A binder for this site faced a mixed chemical problem. The target, a nuclear transport factor 2 family protein from Hyphomicrobiales, presented prolines, small aliphatic side chains and aromatic rings close to charged groups and backbone carbonyls. Covering the nonpolar parts meant also accommodating their polar neighbors.

Target sequence: MMDFWKTEERLWREGAPAYEELMTGDCIMVFGPVGILERDRIAESIRAAPRWSSVEMSDQIVREHGGKVVILAYRARAEREGGGAYDACCTSTYIREGDVWRIAHHQQSPV

Starting binder, an 80-residue miniprotein: RREFSEAELKRRLRELIDILIEHDPDGKKYEKDLKNIDSMSREEVEEVLREVFGFFVQLFMMKPKDEELKEAIRELREIQ

Predicted structure:
């Protein structure tokens, strides 16, 4: 439970190294203005983008299925140093690959 | 052969960096590229365009009604 929320925070704050460590080989993500991204596009986009300086997650829900799939849902408020904020409702899907959990899907719905 | 000449890519990059700095103080990291743009290789220009694209996407996520940011993203997608 707590490890998945720490993992989500790493993805928001650390950027490309965390994504490269944590994504499945076939990961997909959906972001409002850019649409659907596959793994190589995800890593490229995140590597280029500035880092979020903070993220606050709330309204967190966890659903576990068969010990092999975990779905997260939550509200995020992310901020940049120097101002500006981004609000979204998010989902993430983690799958277990052997003894390791990896993110297979993430979607942000801006609010 | 690409759709855009190297000279056109440099002109577009210069304009995009100027817009970026107006929207995001962290865009000032590219002021060195503005000063040296004429000497940059095509590959260097394309790399900076990819980085600038990431900035504009994030800015548009924070300001989704901003038409200048939307247009910047559209232009960057054409180049890519």
């Amino acid at each position: 439970m707590m490890d998945f929320w720490k993992t989500e925070e790493r993805l928001w704050r650390e950027g490309a190294p965390a994504y490269e460590e944590l994504m499945t080989g076939d990961c997909i993500m959906v972001f409002g203005p850019v649409g659907i991204l596959e793994r190589d596009r995800i890593a490229e986009s995140i590597r280029a983008a500035p880092r979020w300086s903070s993220v606050e997650m709330s309204d967190q829900i966890v659903r576990e299925h068969g010990g092999k799939v975990v779905i997260l849902a939550y509200r995020a408020r992310a901020e940049r140093e120097g101002g500006g904020a981004y609000d979204a409702c998010c989902t993430s899907t983690y799958i277990r690959e052997g003894d390791v959990w990896r993110i297979a899907h993430h979607q942000q719905s801006p609010v | 052969r690409r759709e855009f000449s190297e000279a056109e890519l440099k002109r577009r990059l210069r304009e995009l960096i100027d817009i970026l700095i107006e929207h995001d103080p962290d865009g000032k990291k590219y002021e060195k590229d503005l000063k040296n743009i004429d000497s940059m290789s095509r590959e260097e220009v394309e790399e900076v365009l990819r980085e600038v694209f990431g900035f504009f996407v994030q800015l548009f996520m924070m300001k989704p009604k901003d038409e200048e940011l939307k247009e910047a993203i559209r232009e960057l997608r054409e180049i890519q």

All structures and outcomes here were computed, with changes in binding judged from predicted complexes and never measured at the bench.

In the starting model, the binder's third helix formed most of the interface. Its Phe53, Val57, Phe60 and Met61 covered the target's Pro33 and Val34, while Phe55, Gln58 and Met62 lay around the target's Pro50 and Trp52. Salt bridges joined binder Asp24 and Asp26 to target Arg80, and binder Arg50 to target Glu44. Each step made replacements in the binder and was compared with the baseline, the best design up to that point.

## Step 1: Position 51

Glu51Gln was predicted to be tolerated, with no real change. On the third helix, both side chains merely grazed the target's Ala48, so the charge apparently had little to do there. The starting design remained the baseline.

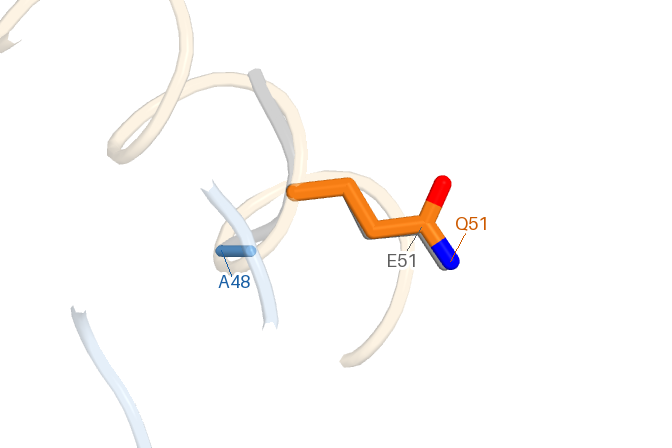
Glu51Gln beside target Ala48, with the old side chain gray, the new one orange and target residues blue, as in all the close-ups. These views use one predicted model apiece and draw its polar contacts as dashes; a bond that most other predictions lack is treated as absent in the text.

## Step 2: Positions 58 and 77

Gln58Met with Arg77Val came out behind in the prediction. Binder Gln58 had rested against the target's Pro50, Trp52 and Arg80, hydrogen bonding to the Pro50 backbone and to Arg80. Arg77, on the fourth helix, had only brushed target Pro33 and Val34. The variant could not be placed reliably. Methionine's inability to replace the amide's hydrogen bonds was a plausible cause, although the replacements were not separated.

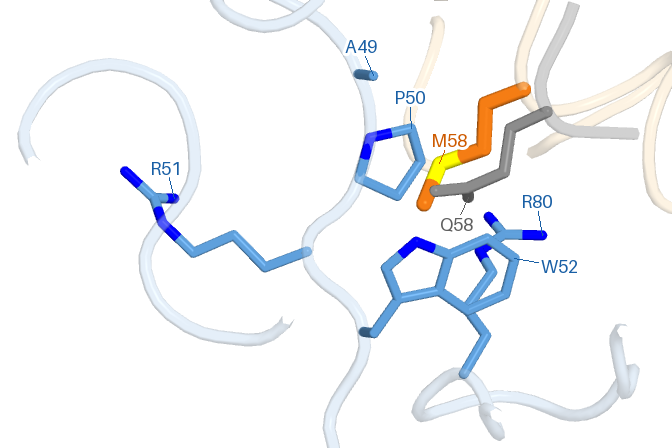
Gln58Met with target Ala49, Pro50, Trp52 and Arg80.

## Step 3: Positions 50 and 55

Predicted binding was weaker with Arg50Tyr and Phe55Tyr, and the model settled on no dependable arrangement. In the baseline, binder Arg50 paired with target Glu44, and binder Phe55 lay on target Pro50. One tyrosine removed a complementary charge and the other added a hydroxyl at a nonpolar contact; either could have been costly.

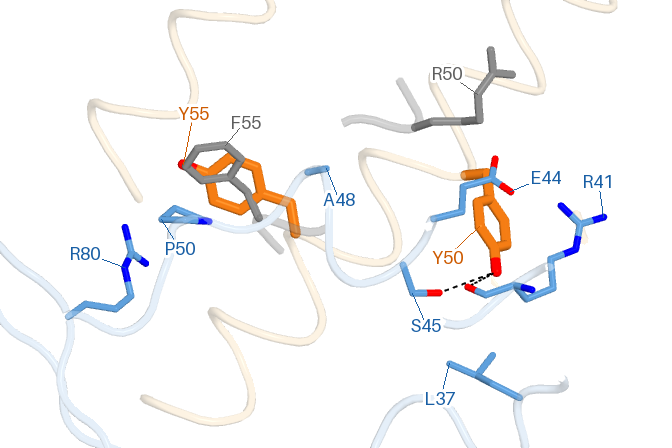
Arg50Tyr and Phe55Tyr near target Glu44, Ala48 and Pro50.

## Step 4: Positions 53 and 54

The pair Phe53Glu and Gly54Asp was inferior by the score. Binder Phe53 had covered target Val34, and Gly54 had sat just within reach of target Ala49 and Pro50. No trustworthy complex emerged, but adjacent carboxylates, which are expensive to strip of water, seemed a poor match for these nonpolar partners.

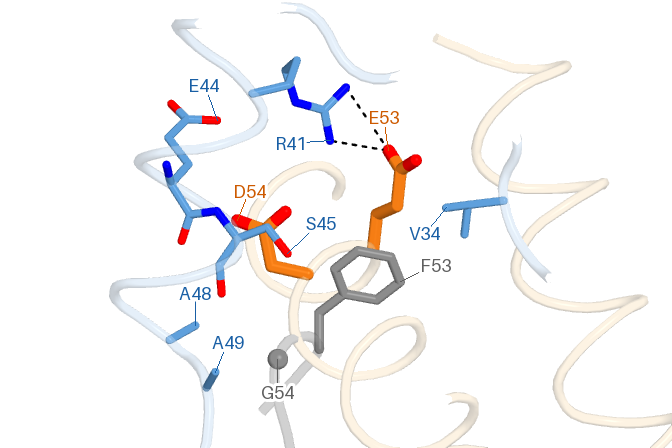
Phe53Glu and Gly54Asp among target Val34, Arg41, Glu44 and Ala49.

## Step 5: Position 61

Met61Val alone was expected to reduce affinity. The binder's methionine had reached target Pro33 and Tyr86, whereas the valine variant's position on the target was uncertain. Valine is also hydrophobic, so its shorter reach or its lower helix propensity was the likelier problem.

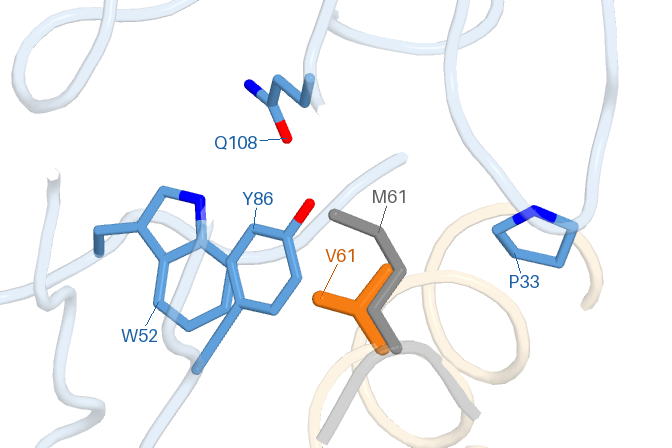
Met61Val, laid onto the earlier design's pose, with target Pro33, Trp52, Tyr86 and Gln108.

## Step 6: Positions 58 and 62

Together, Gln58Ile and Met62Phe were predicted to be damaging, and they yielded no convincing binding mode. Isoleucine could not reproduce the hydrogen bonds of binder Gln58. Met62 had fitted among target Trp52, Arg80, Gly84 and Ala85, where a rigid ring might have been harder to accommodate than a flexible chain. Their separate effects were unknown, and the starting design still stood.

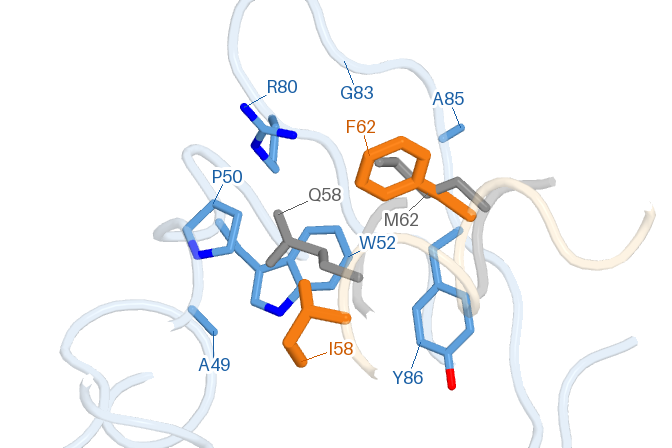
Gln58Ile and Met62Phe near target Pro50, Trp52, Arg80 and Tyr86.

## Step 7: Positions 27 and 60

Gly27Gln with Phe60Leu came out far ahead in the prediction. On the third helix, Phe60 had contacted target Pro33, while leucine covered both Pro33 and Val34. In the binder's loop, Gly27 had no consistent partner, and glutamine just reached target Pro50 and Arg80.

Elsewhere, binder Phe53 gained contacts with target Leu37, Arg41 and Ser45. The salt bridges from binder Asp26 and Arg50 disappeared, as did the packing of Gln58 on target Pro50. The smaller leucine may have let the helix seat differently, but neither replacement could be credited alone. Both entered the baseline.

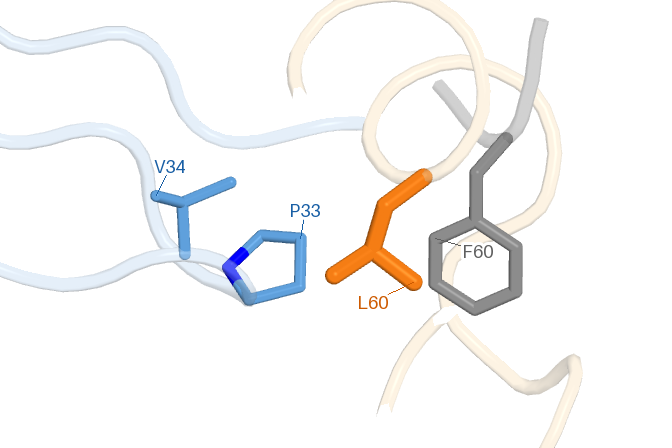
Phe60Leu against target Pro33 and Val34.

## Step 8: Positions 26 and 53

With Asp26Met and Phe53Lys, predicted binding was much weaker. Binder Asp26 had scarcely met target Gly82, and methionine gained packing on Glu81 and Gly82. Lysine, however, kept none of the phenylalanine's contacts with target Leu37, Arg41 and Ser45. Binder Gln58 also lost its hydrogen bond to the target backbone, and Phe55 left target Ala48 and Ala49, though some packing formed elsewhere. As in step 4, a charge in place of the ring was a reasonable suspect, again without being isolated.

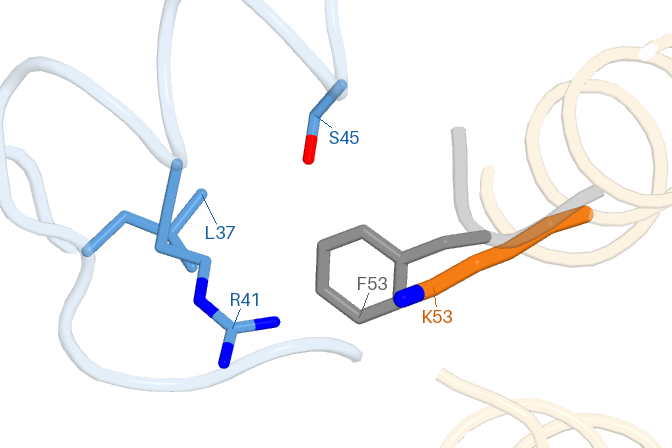
Phe53Lys with target Leu37, Arg41 and Ser45.

## Step 9: Position 61

Met61Val, made in the current baseline, was predicted to be severely damaging. Here the binder's methionine was surrounded by target Phe31, Pro33, Tyr86, Gln108 and Pro110, and with valine the complex could not be modelled with confidence. The agreement with step 5 suggested that this pocket needed a long, adaptable side chain.

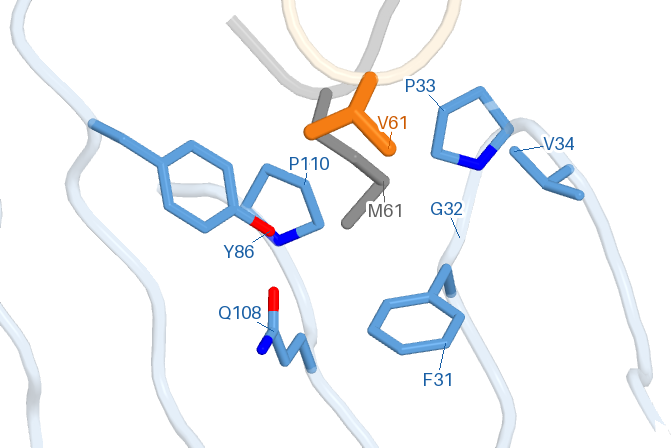
Met61Val among target Phe31, Pro33, Tyr86, Gln108 and Pro110.

## Step 10: Position 77

Arg77Trp was expected to enhance affinity. From the fourth helix, the arginine had hydrogen bonded to the backbone of target Val34 and Ile36. Tryptophan retained the Val34 bond and added packing on target Leu37 and Arg41, while binder Met61 gained contact with Val34. An indole offers both a hydrogen bond donor and a broad nonpolar face, which probably suited this stretch of exposed backbone and hydrocarbon. The replacement was carried forward.

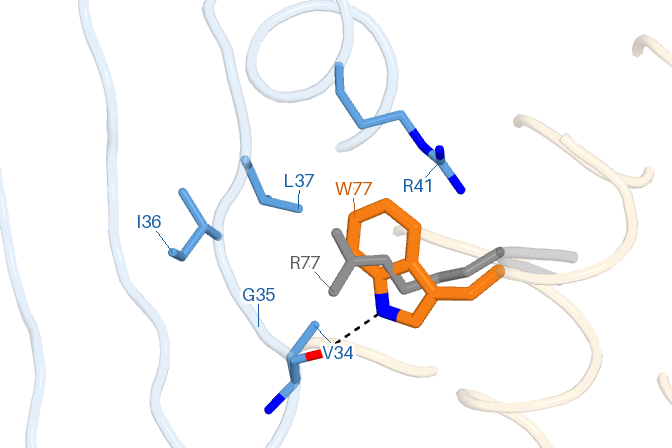
Arg77Trp beside target Val34, Ile36, Leu37 and Arg41.

## Step 11: Position 66

Asp66Asn left the prediction essentially unchanged and was not retained. This binder loop position had no persistent contact with the target as either acid or amide.

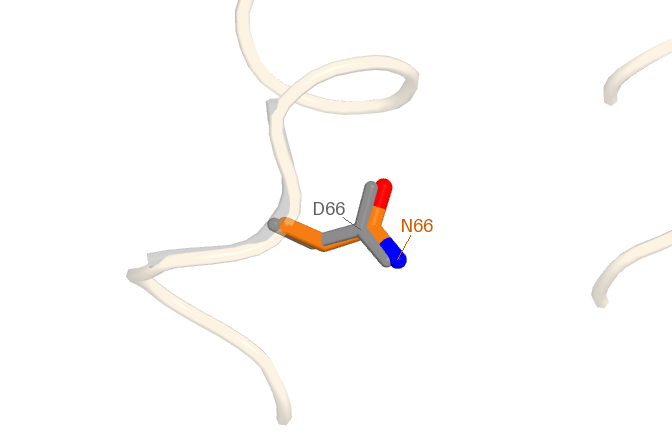
Asp66Asn, with no target residue close enough to be drawn.

## Step 12: Positions 55 and 80

Phe55Ile with Gln80Thr was predicted to be advantageous. Binder Phe55 had spanned target Ala48, Ala49 and Pro50, whereas isoleucine touched only Ala48. At the binder's C terminus, threonine hydrogen bonded to target Arg41, against which glutamine had simply rested.

The salt bridges from binder Asp26 to target Arg80 and from binder Arg50 to target Glu44 returned, while binder Glu51 and Phe53 lost packing on target Ala48 and Ser45, respectively. The polar gains may have outweighed the smaller nonpolar footprint, though each replacement's share was unresolved. Both joined the baseline.

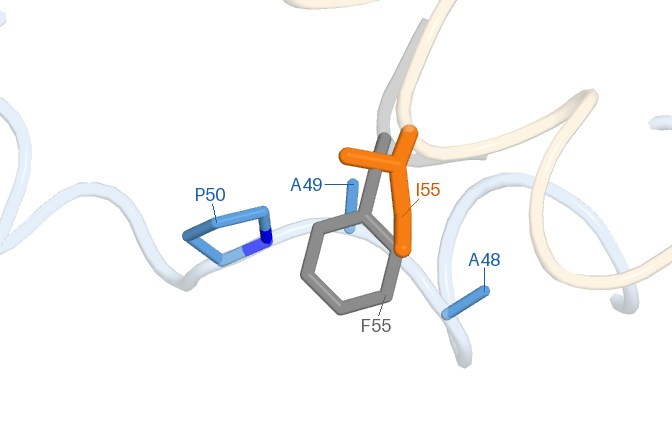
Phe55Ile next to target Ala48, Ala49 and Pro50.

## Step 13: Position 58

Gln58Arg fell far behind in the prediction. Arginine preserved the packing on target Ala49, Pro50 and Trp52, and even the hydrogen bond to the Pro50 backbone, but lost the bond to target Arg80. Binder Pro64 also left target Pro110, and small gains elsewhere did not compensate.

Glutamine's amide both donates and accepts hydrogen bonds, whereas arginine's side chain only donates and brought a positive charge near Arg80. Methionine and isoleucine, tried earlier in pairs, also lacked a good acceptor, so that dual capacity was probably what the position required.

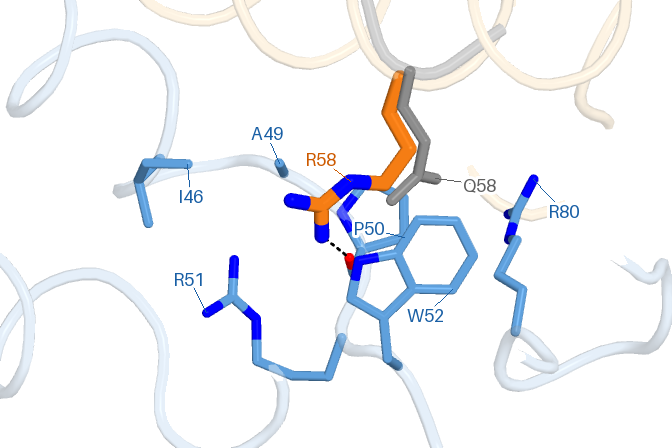
Gln58Arg with target Ala49, Pro50, Trp52 and Arg80.

## Step 14: Position 51

In this baseline, Glu51Gln was about level by the score. Both residues again made only glancing contact with target Ala48. Small shifts elsewhere, including binder Glu47 approaching the like-charged target Glu44, had no evident net effect. Glutamate stayed.

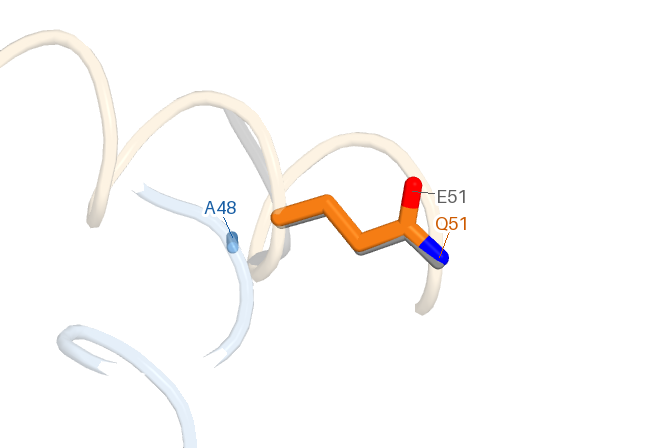
Glu51Gln near target Ala48.

## Step 15: Position 75

Glu75Ile made no appreciable difference to predicted binding and was set aside. Neither side chain on the binder's fourth helix engaged the target steadily, so the added hydrophobicity apparently had nothing to cover.

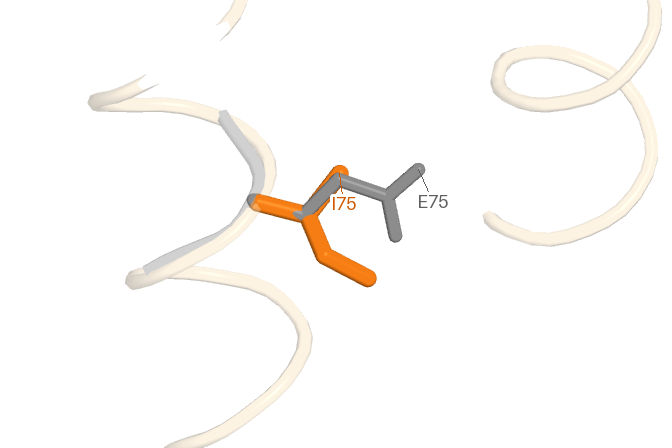
Glu75Ile, with no target residue within drawing distance.

## Step 16: Positions 27 and 62

Gln27Pro with Met62Val was expected to reduce affinity sharply. Binder Met62 had contacted target Trp52, Arg80, Gly84 and Tyr86, of which valine reached only Tyr86. Proline gave up the glutamine's light touch on target Pro50. Binder Asp24 and Asp26 both lost their salt bridges to target Arg80, and Leu60 slipped off target Val34. A distorted loop, an underfilled pocket or both could have explained the result.

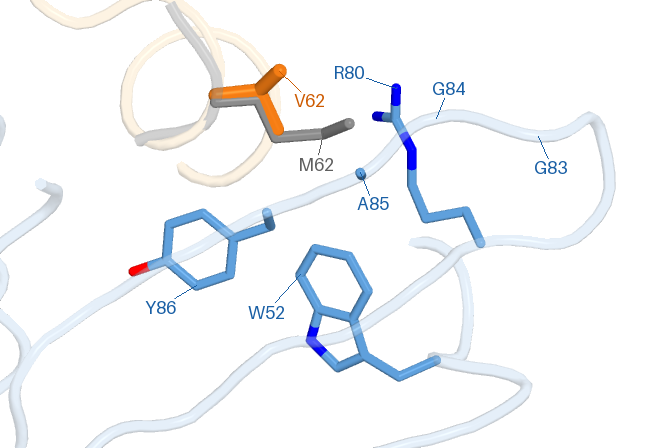
Met62Val among target Trp52, Arg80, Gly84 and Tyr86.

## Step 17: Positions 27 and 76

The combination of Gln27Arg and Leu76Tyr was markedly inferior by the score. Where binder Gln27 had skimmed target Pro50, arginine put a like charge beside target Arg80. On the fourth helix, tyrosine exchanged the leucine's marginal contact with target Arg41 for a hydrogen bond to Glu44.

The salt bridges of binder Asp26 and Arg50 were both lost, and Phe53 shifted from target Arg41 to Ser45. Each newcomer may have disturbed an existing ion pair, arginine by repulsion and tyrosine by competing for Glu44.

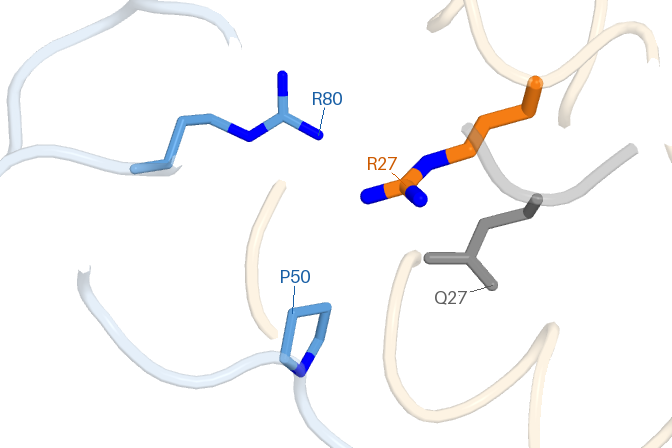
Gln27Arg near target Pro50 and Arg80.

## Step 18: Position 77

Predicted binding was weaker after Trp77Val. The binder's tryptophan had hydrogen bonded to the backbone of target Val34 and lain against Val34, Leu37 and Arg41; valine held no lasting contact. Binder Gln58 and Met61 also lost packing on target Pro50 and Val34, respectively. Valine lacked both the reach shared by arginine and tryptophan and their side-chain donor, which probably accounted for the loss. Tryptophan was kept.

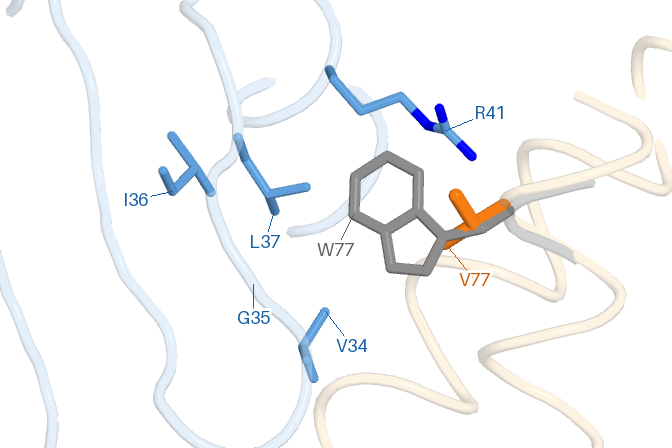
Trp77Val beside target Val34, Leu37 and Arg41.

## What the target asked of a binder

The best design was the baseline set in step 12, carrying Gly27Gln, Phe55Ile, Phe60Leu, Arg77Trp and Gln80Thr. It came out far ahead of the start in the prediction, with a confidently modelled interface.

Final binder sequence: RREFSEAELKRRLRELIDILIEHDPDQKKYEKDLKNIDSMSREEVEEVLREVFGIFVQLLMMKPKDEELKEAIRELWEIT

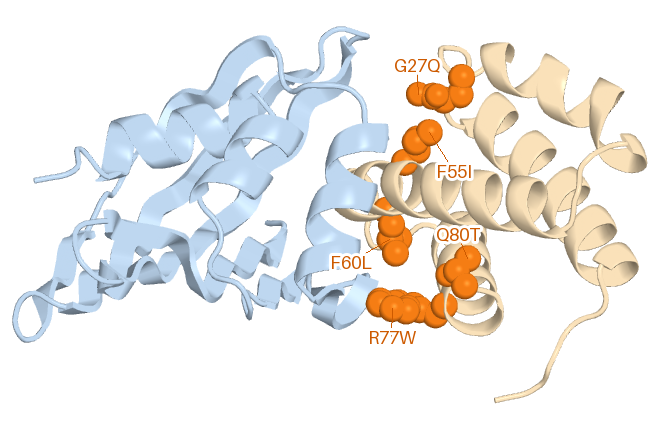
The final complex, with the target pale blue, the binder pale orange and side chains that differ from the start as orange spheres.

The predictions favored a nonpolar third-helix face, with binder Val57 and Leu60 over the target's Pro33 and Val34 region and the long Met61 reaching Phe31, Tyr86 and Pro110. Single replacements gave the clearest support for methionine at binder position 61, an amide at 58 bridging the target's Pro50 backbone and Arg80, and a large aromatic donor at 77 beside the target's Val34 backbone.

On the less direct evidence of paired replacements, the predictions also favored the binder's Phe53, Ile55, flexible Met62, neutral Gln27 and hydrogen-bonding Thr80. Around that core, binder Asp24 and Asp26 complemented target Arg80, and binder Arg50 complemented target Glu44, although one large predicted gain came despite lost salt bridges.

Designs fared worse in the model when they shortened binder residues 61, 62 or 77, put a charge at 53, or brought arginine near target Arg80. Binder positions 51, 66 and 75, with little or no target contact, were indifferent to the replacements tried.